The target was a DUF3168 domain-containing protein from a Candidatus Saccharibacteria bacterium; the sequence used may represent a single domain of it.

Target sequence: MYQPKEEVYKALKSLGYACQQGSQAIFTKVPVITFWVGSNNPEYNLENQIAKQDIEVVVDIFTNKSTDLSRILSEVEAKMRTINYRLVHSVDVPNPEGTLFHSNCRFSAVKFK

The starting design was an 81-residue helical minibinder: HSEAERARAIKRFLVSRAREALGEVKDPKSIGAYFLRYLIASVGSMSLEEFKMHYRMALNQLKAEGHDSRSDELLAEVDAQ

Computed backbone of the complex, before any changes:
């Protein structure tokens, strides 16, 4: 069975920013990339073997500068493409109260056995 | 009835608890306070599982920041859903 967590972590970590998985992240500095596997839907063949998996990954990017956010988003999109994940949606989340900049992104892939 | 209606009801309950927690935060510019505001503003666009993940992230951050009077209680509420 294909394991999205390991491949996505390696890809995102390779960008050189702090990279954390899941809800246990505690931020000490930015930039930070966090990710979470939102769904992993297997499809079985007639021999009851997994033939493909539909994967959705949520990626959050946090920075102290708006220009860093845009640049890192482009780097994340490009890196995820190298492992056959396609950006489906992104939004820059406003934070008028503070200095943290945030993008929330969704990536999709179909992985064949 | 449906799983979607149940998920919305759970999110509505948890958002009301998050608003209470946000009102008690001493530093509204903290990262933990931002995570609560993001969670509240984005409830309509999140699946229940994504909402829970971001809620836990907010609560863990607030706990680490030392602003926390009820993070353990709220974490237990999230995990109960």
């Amino acid at each position: 069975m294909y394991q999205p967590k390991e491949e996505v972590y390696k890809a995102l970590k390779s960008l050189g920013y702090a990279c954390q998985q899941g809800s246990q992240a505690i931020f000490t500095k930015v930039p930070v990339i966090t990710f979470w596997v939102g769904s992993n839907n297997p499809e079985y063949n007639l021999e009851n073997q997994i033939a493909k998996q539909d994967i959705e990954v949520v990626v959050d990017i946090f920075t102290n500068k708006s220009t860093d956010l845009s640049r890192i988003l482009s780097e994340v999109e490009a890196k995820m493409r190298t492992i056959n994940y396609r950006l489906v949606h992104s939004v820059d989340v406003p934070n008028p109260e503070g200095t943290l900049f945030h993008s929330n992104c969704r990536f999709s892939a179909v992985k064949f056995k | 009835h449906s799983e979607a209606e149940r998920a919305r009801a759970i999110k509505r309950f948890l958002v009301s608890r998050a608003r209470e927690a946000l009102g008690e935060v001493k530093d509204p510019k903290s990262i933990g306070a931002y995570f609560l505001r993001y969670l509240i503003a984005s409830v309509g666009s999140m699946s229940l599982e994504e909402f829970k993940m971001h809620y836990r992230m907010a609560l863990n951050q607030l706990k680490a920041e030392g602003h926390d009077s009820r993070s353990d209680e709220l974490l237990a509420e999230v995990d109960a859903q």

The site was a face of the target's β-sheet, including W36, D60, F62, H102, N104 and R106, bordered by loops spanning G22 to F27 and V93 to L100. The binder met it with its second and third helices. All structures here were modelled, and every effect on binding was judged by computation from the modelled interface, not measured.

## Mutant 1: position 49

The replacement E49→Q, in the binder's third helix, left predicted binding about the same. The glutamate had rested against target W36, whereas the glutamine only grazed target G38. Neither the negative charge nor that contact seemed to matter much, and the starting sequence remained the working design.

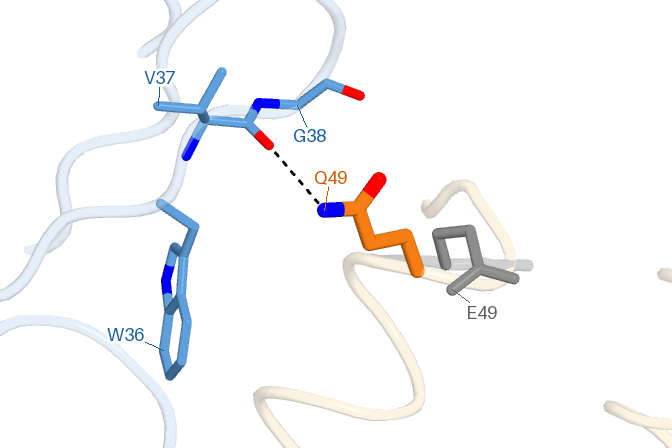
E49→Q near target W36, V37 and G38, with the old side chain in gray, the new one in orange and target residues in blue. Dashes in these pictures mark polar contacts in a single prediction; a bond that most other predictions lack is treated as absent in the text.

## Mutant 2: position 61

With Q61→F, farther along the third helix, the binder was predicted to bind more tightly. The glutamine had lain against target F27 and hydrogen-bonded to its backbone. Phenylalanine gave up that bond but packed against both I26 and F27, suggesting that this greasy stretch of target loop was better served by a broad nonpolar ring.

Elsewhere, binder R37 gained a salt bridge to target E97 and binder Y34 reached target V93, while binder I31 and A64 lost their packing. This mutant became the working design.

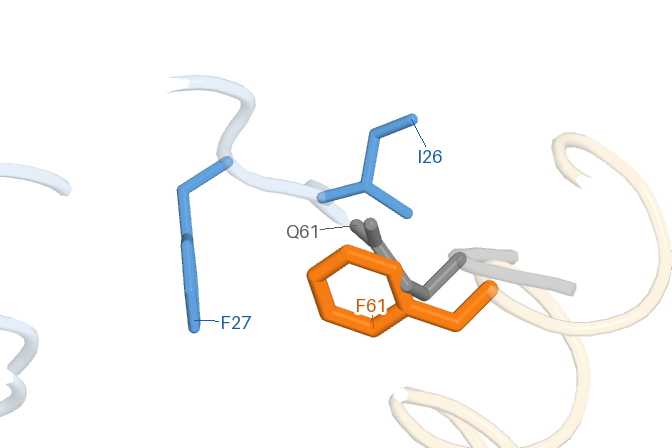
Q61→F beside target I26 and F27.

## Mutant 3: position 61

F61→L was predicted to impair binding. Where the ring had covered target I26 and F27, leucine only brushed A25 and F27, and the salt bridge from binder R37 disappeared. Leucine is also hydrophobic, so the difference probably lay in the size and shape of the side chain. F61 was retained.

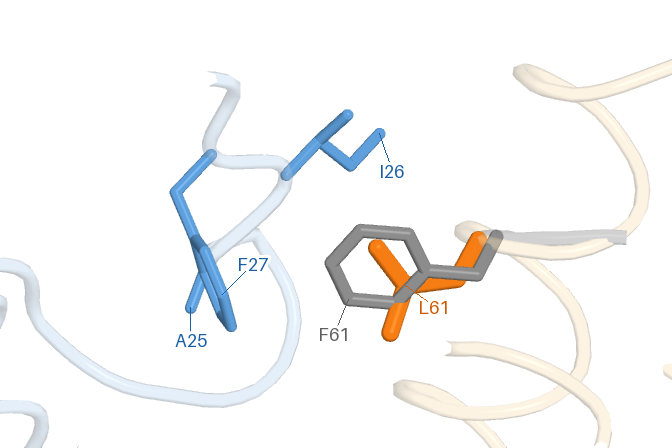
F61→L with target A25, I26 and F27.

## Mutant 4: position 34

Predicted binding was far weaker after Y34→W, in the second helix. The tyrosine had nestled among target V93, N95, L100 and H102 and made a hydrogen bond to H102. The larger indole, which lacks the hydroxyl, may not have fitted there, but the mutant could not be placed reliably on the target, so its contacts were unknown. The tyrosine stayed.

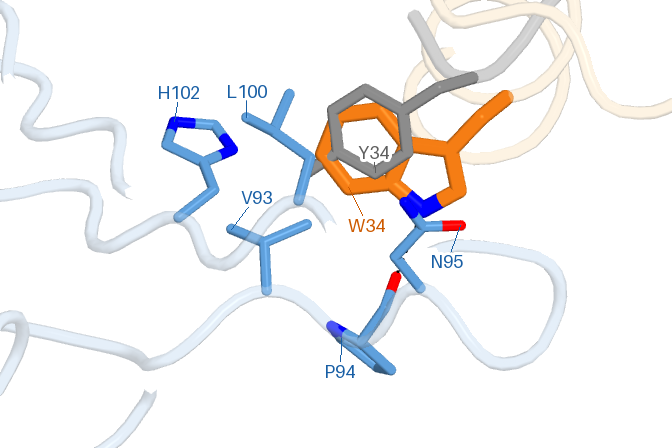
Y34→W among target V93, P94, N95, L100 and H102.

## Mutant 5: positions 56 and 61

R56→A and F61→Y, both in the third helix, together came out far behind in the prediction. Binder R56 had only skimmed target S23 and Q24, while F61 had packed against target I26 and F27. No dependable bound arrangement emerged for the mutant. A hydroxyl might have been unwelcome beside the nonpolar loop residues, or the long side chain at 56 might have been missed; the two effects could not be separated. Neither replacement was kept.

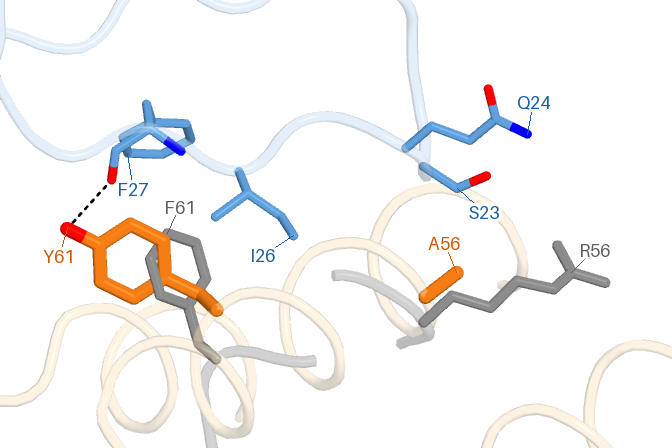
R56→A and F61→Y with target S23, Q24, I26 and F27.

## Mutant 6: positions 31 and 54

The pairing of I31→L and H54→Y was predicted to improve binding. In the second helix, the isoleucine had made only glancing contact with target L100, and the leucine settled against target F27. In the third, the histidine had hydrogen-bonded to target D60; tyrosine preserved that bond, packed against D60 and added a hydrogen bond to target N104.

Both changes made chemical sense: leucine offered a differently branched nonpolar surface to an aromatic ring, and tyrosine carried a hydroxyl farther toward the polar residues of the sheet. Neither could be credited alone, and both entered the working design.

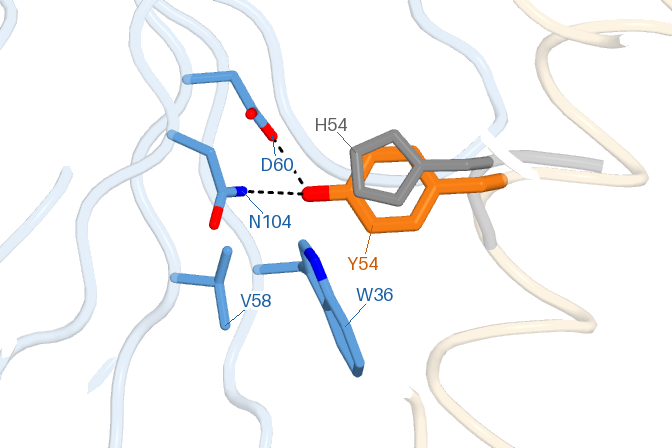
H54→Y facing target W36, V58, D60 and N104.

## Mutant 7: position 9

A9→R, in the first helix, came out ahead in the prediction. Neither residue made a persistent contact with the target, so direct contacts did not explain the gain. Binder N60 did acquire a hydrogen bond to the backbone of target A25, which might have reflected a small shift in how the binder sat. R9 was carried forward.

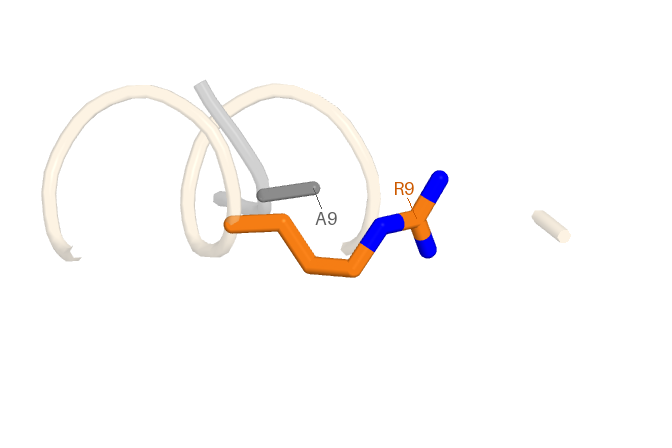
A9→R, with no target residue close enough to be drawn.

## Mutant 8: position 61

In the updated working design, F61→L was predicted to bind much more weakly. Packing against target I26 and F27 dwindled to a light touch on F27, and binder N60 lost its bond to the target A25 backbone. A new contact between binder M57 and target T34 evidently did not compensate. Leucine had now fallen short in two backgrounds, and phenylalanine was kept.

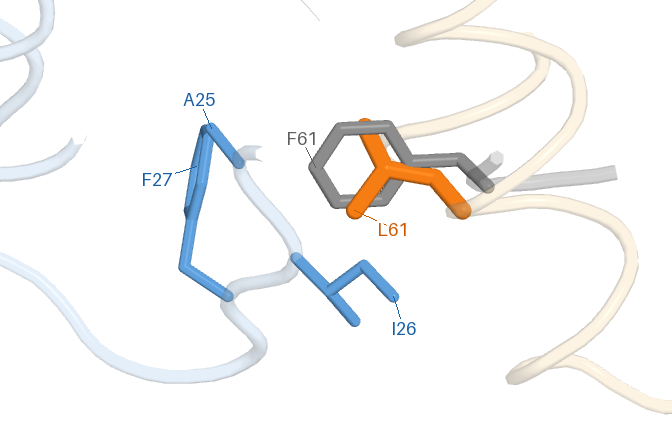
F61→L alongside target A25, I26 and F27.

## Mutant 9: positions 35 and 61

Combining F35→N with F61→H was expected to reduce affinity greatly. Binder F35, in the second helix, had packed against target F27 and F62, but asparagine scarcely reached F62. Histidine at 61 still lay against target I26 and F27, although with a smaller, more polar ring. The bond from binder N60 to target A25 was also lost. Less nonpolar contact around target F27 was a plausible cause, though it could not be assigned to either replacement. Both were discarded.

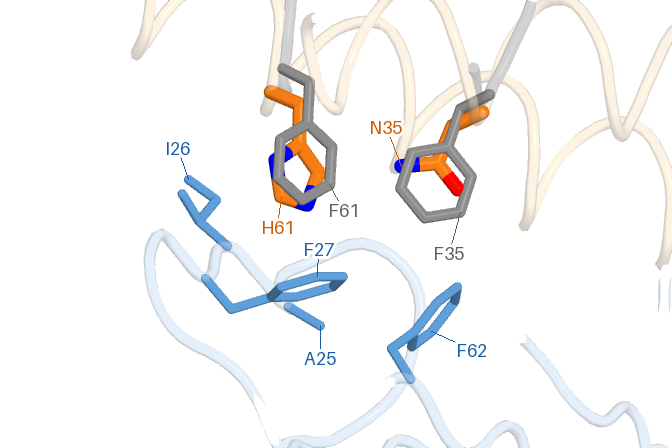
F35→N and F61→H around target A25, I26, F27 and F62.

## Mutant 10: positions 34 and 57

The mutant carrying Y34→H and M57→Q fell far behind in the prediction. Histidine at 34 kept the hydrogen bond to target H102 and touched V93, but no longer packed against L100. In the third helix, the methionine had lain against target G22 and A25, which glutamine hardly touched. Binder F35 also came away from target F27, and binder M53 from target G22. The interface appeared to have loosened at both loops, despite new contacts from binder K29 to target E97 and G98. The working design was unchanged.

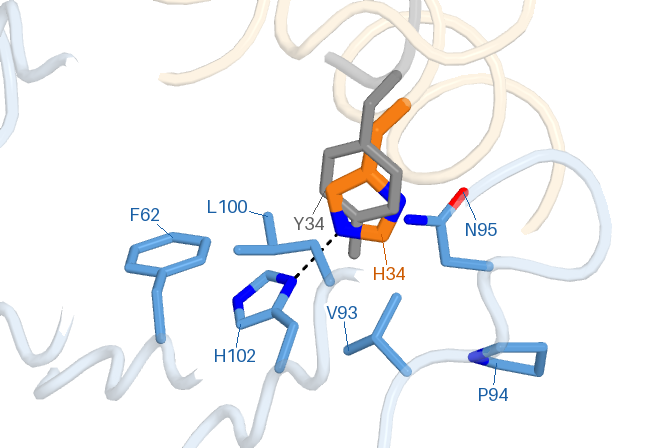
Y34→H with target F62, V93, P94, N95, L100 and H102.

## Mutant 11: position 57

On its own, M57→Q was predicted to impair binding. Glutamine exchanged the methionine's packing on target G22 and A25 for contact with S23 and a hydrogen bond to the A25 backbone. Meanwhile, binder N60 lost its own bond to that backbone, and binder R56 left target S23. The amide thus seemed to trade one hydrogen bond for another while sacrificing a flexible nonpolar contact. M57 was retained.

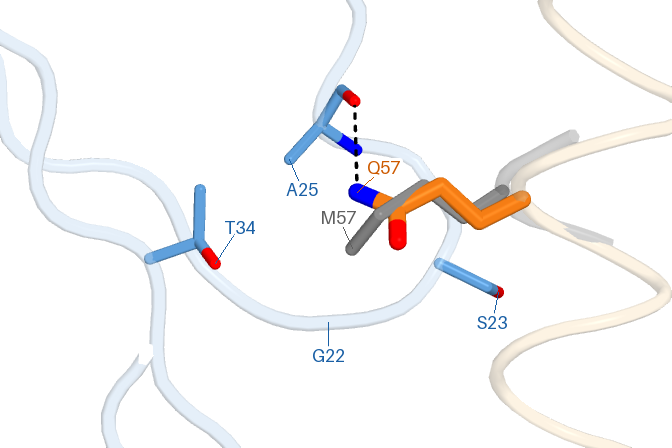
M57→Q near target G22, S23, A25 and T34.

## Mutant 12: position 30

Predicted binding was weaker with S30→G, in the loop leading into the binder's second helix. Neither residue contacted the target consistently, and the loss of packing between binder R56 and target S23 offered little explanation. Glycine may have made the loop more flexible or the start of the helix less stable. The serine stayed.

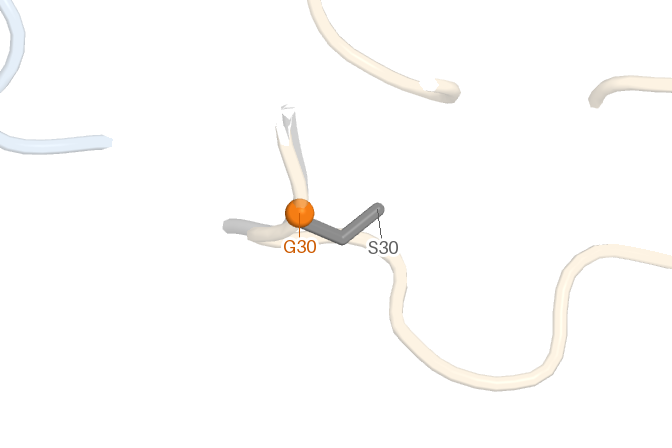
S30→G, with no target residue near enough to appear.

## Mutant 13: positions 34 and 69

Together, Y34→H and S69→E were predicted to bind far more weakly. Position 69, in the fourth helix, had no lasting target contact before or after. Histidine at 34 held the hydrogen bond to target H102 and the contact with N95, but lost the packing against L100 and H102. Binder F35 again parted from target F27. The hydrogen bond alone apparently could not substitute for a well-seated ring, and neither replacement was adopted.

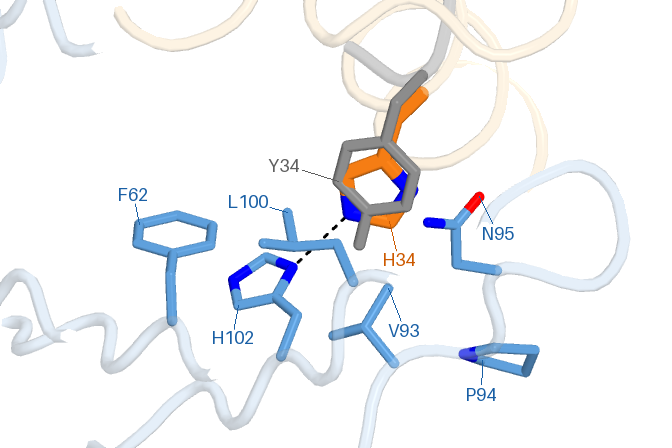
Y34→H shown against target F62, V93, P94, N95, L100 and H102.

## Mutant 14: positions 34 and 35

Y34→H with F35→S came out about level in the prediction. This time histidine retained the tyrosine's packing on target N95, L100 and H102, along with the hydrogen bond, and also reached target F62. Serine lost the phenylalanine's contact with target F27 and only brushed F62, against which binder L31 now packed.

Shrinking position 35 may have let its neighbors settle into the vacated space. Histidine at 34 was therefore tolerable in at least one context, and F35 was not indispensable. With no predicted gain, the working design kept Y34 and F35.

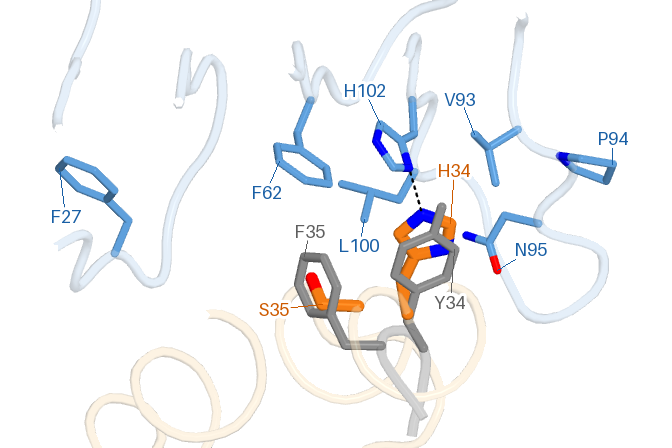
Y34→H and F35→S with target F27, F62, V93, P94, N95, L100 and H102.

## Mutant 15: positions 19 and 57

R19→K combined with M57→Q was expected to reduce affinity. Position 19, in the first helix, stayed positively charged and made no regular contact with the target. Glutamine at 57 again gave up packing on target G22 and A25, touched S23 and bonded to the A25 backbone as binder N60 let go of it. Because M57→Q alone had behaved similarly, it was the likelier cause. Neither change was carried forward.

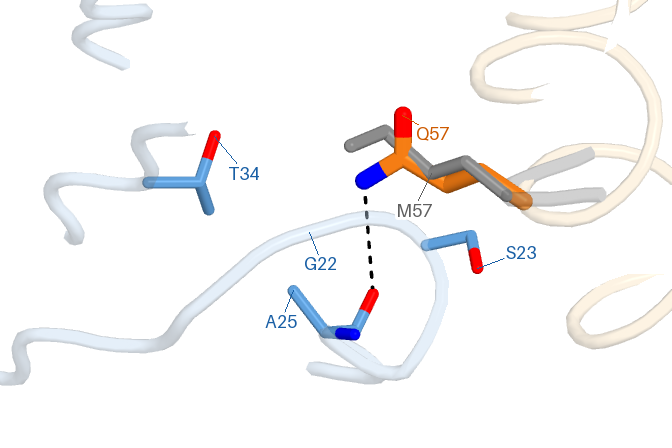
M57→Q beside target G22, S23, A25 and T34.

## Mutant 16: position 69

By itself, S69→E made little difference to predicted binding. Neither side chain engaged the target, and small shifts elsewhere, including a lost hydrogen bond from binder R37 to target N95, had no clear net effect. This pointed to Y34→H as the main liability in mutant 13. S69 was left in place.

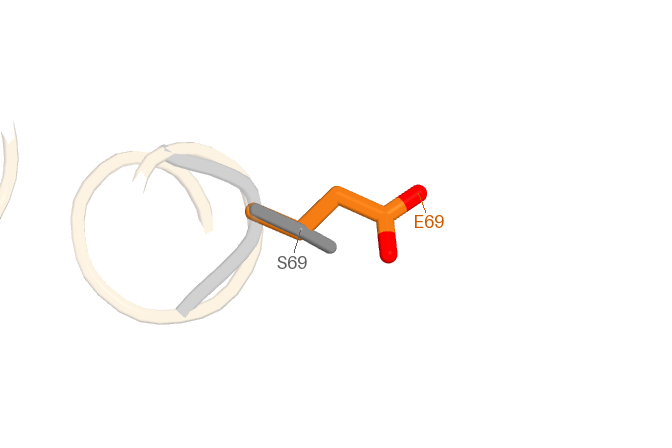
S69→E, with no target residue within drawing range.

## Mutant 17: position 56

R56→H left predicted binding essentially unchanged. Histidine packed against target S23 as arginine had, and binder M57 gained a contact with target F62. The position seemed to need neither the full length nor the permanent charge of arginine. The working design kept R56.

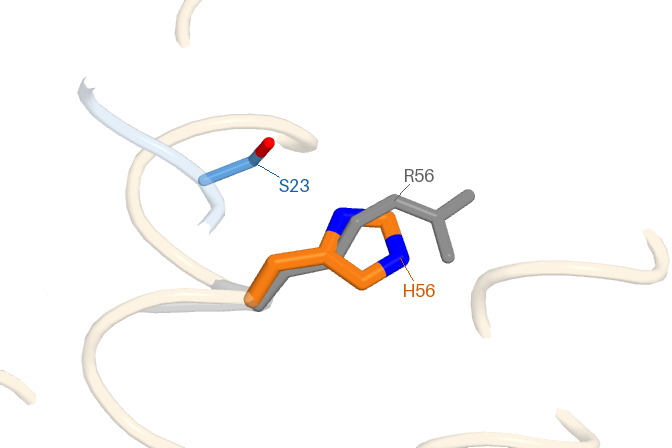
R56→H next to target S23.

## The resulting design

The best design overall was mutant 7, which carried A9→R, I31→L, H54→Y and Q61→F. It was predicted to bind far more tightly than the starting design, and its interface was modelled with confidence.

Final sequence: HSEAERARRIKRFLVSRAREALGEVKDPKSLGAYFLRYLIASVGSMSLEEFKMYYRMALNFLKAEGHDSRSDELLAEVDAQ

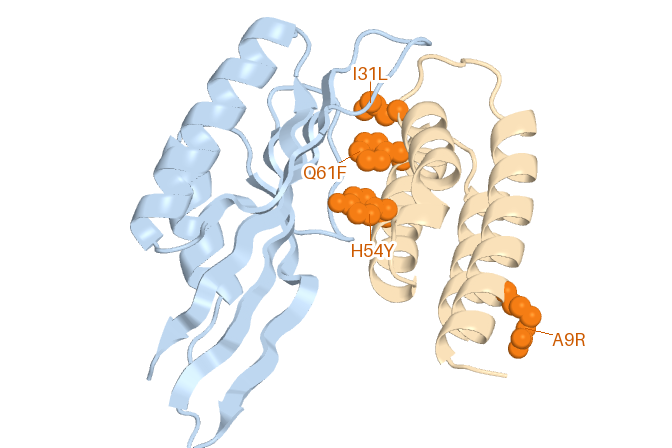
The whole final complex, with the target in pale blue, the binder in pale orange and the side chains that differ from the start as orange spheres.

## What the target wanted from a binder

The predictions favored nonpolar contact along the target loop from G22 to F27: phenylalanine at binder position 61 against I26 and F27, and methionine at 57 against G22 and A25. Beside the opposite loop they favored tyrosine at 34, packed against target N95, L100 and H102 and hydrogen-bonded to H102. Leucine at 31, on target F27 and L100, and tyrosine at 54, bonded to target W36, D60 and N104 in the final model, were favored as a pair. Binder F35 covered target F27 and F62, and the salt bridge from binder E50 to target R106 remained, though it was never tested.

The predictions argued against leucine at 61, glutamine at 57, tryptophan at 34 and glycine at 30. Histidine at 34 was tolerated only alongside serine at 35, while tyrosine and histidine at 61 fared poorly in pairs that left their own roles uncertain. Positions 49, 56 and 69 each accepted a polar alternative, and arginine at 9 was favored for reasons that remained unclear. Overall, the models preferred close packing by side chains of suitable shape, with hydrogen bonds that accompanied that packing instead of replacing it.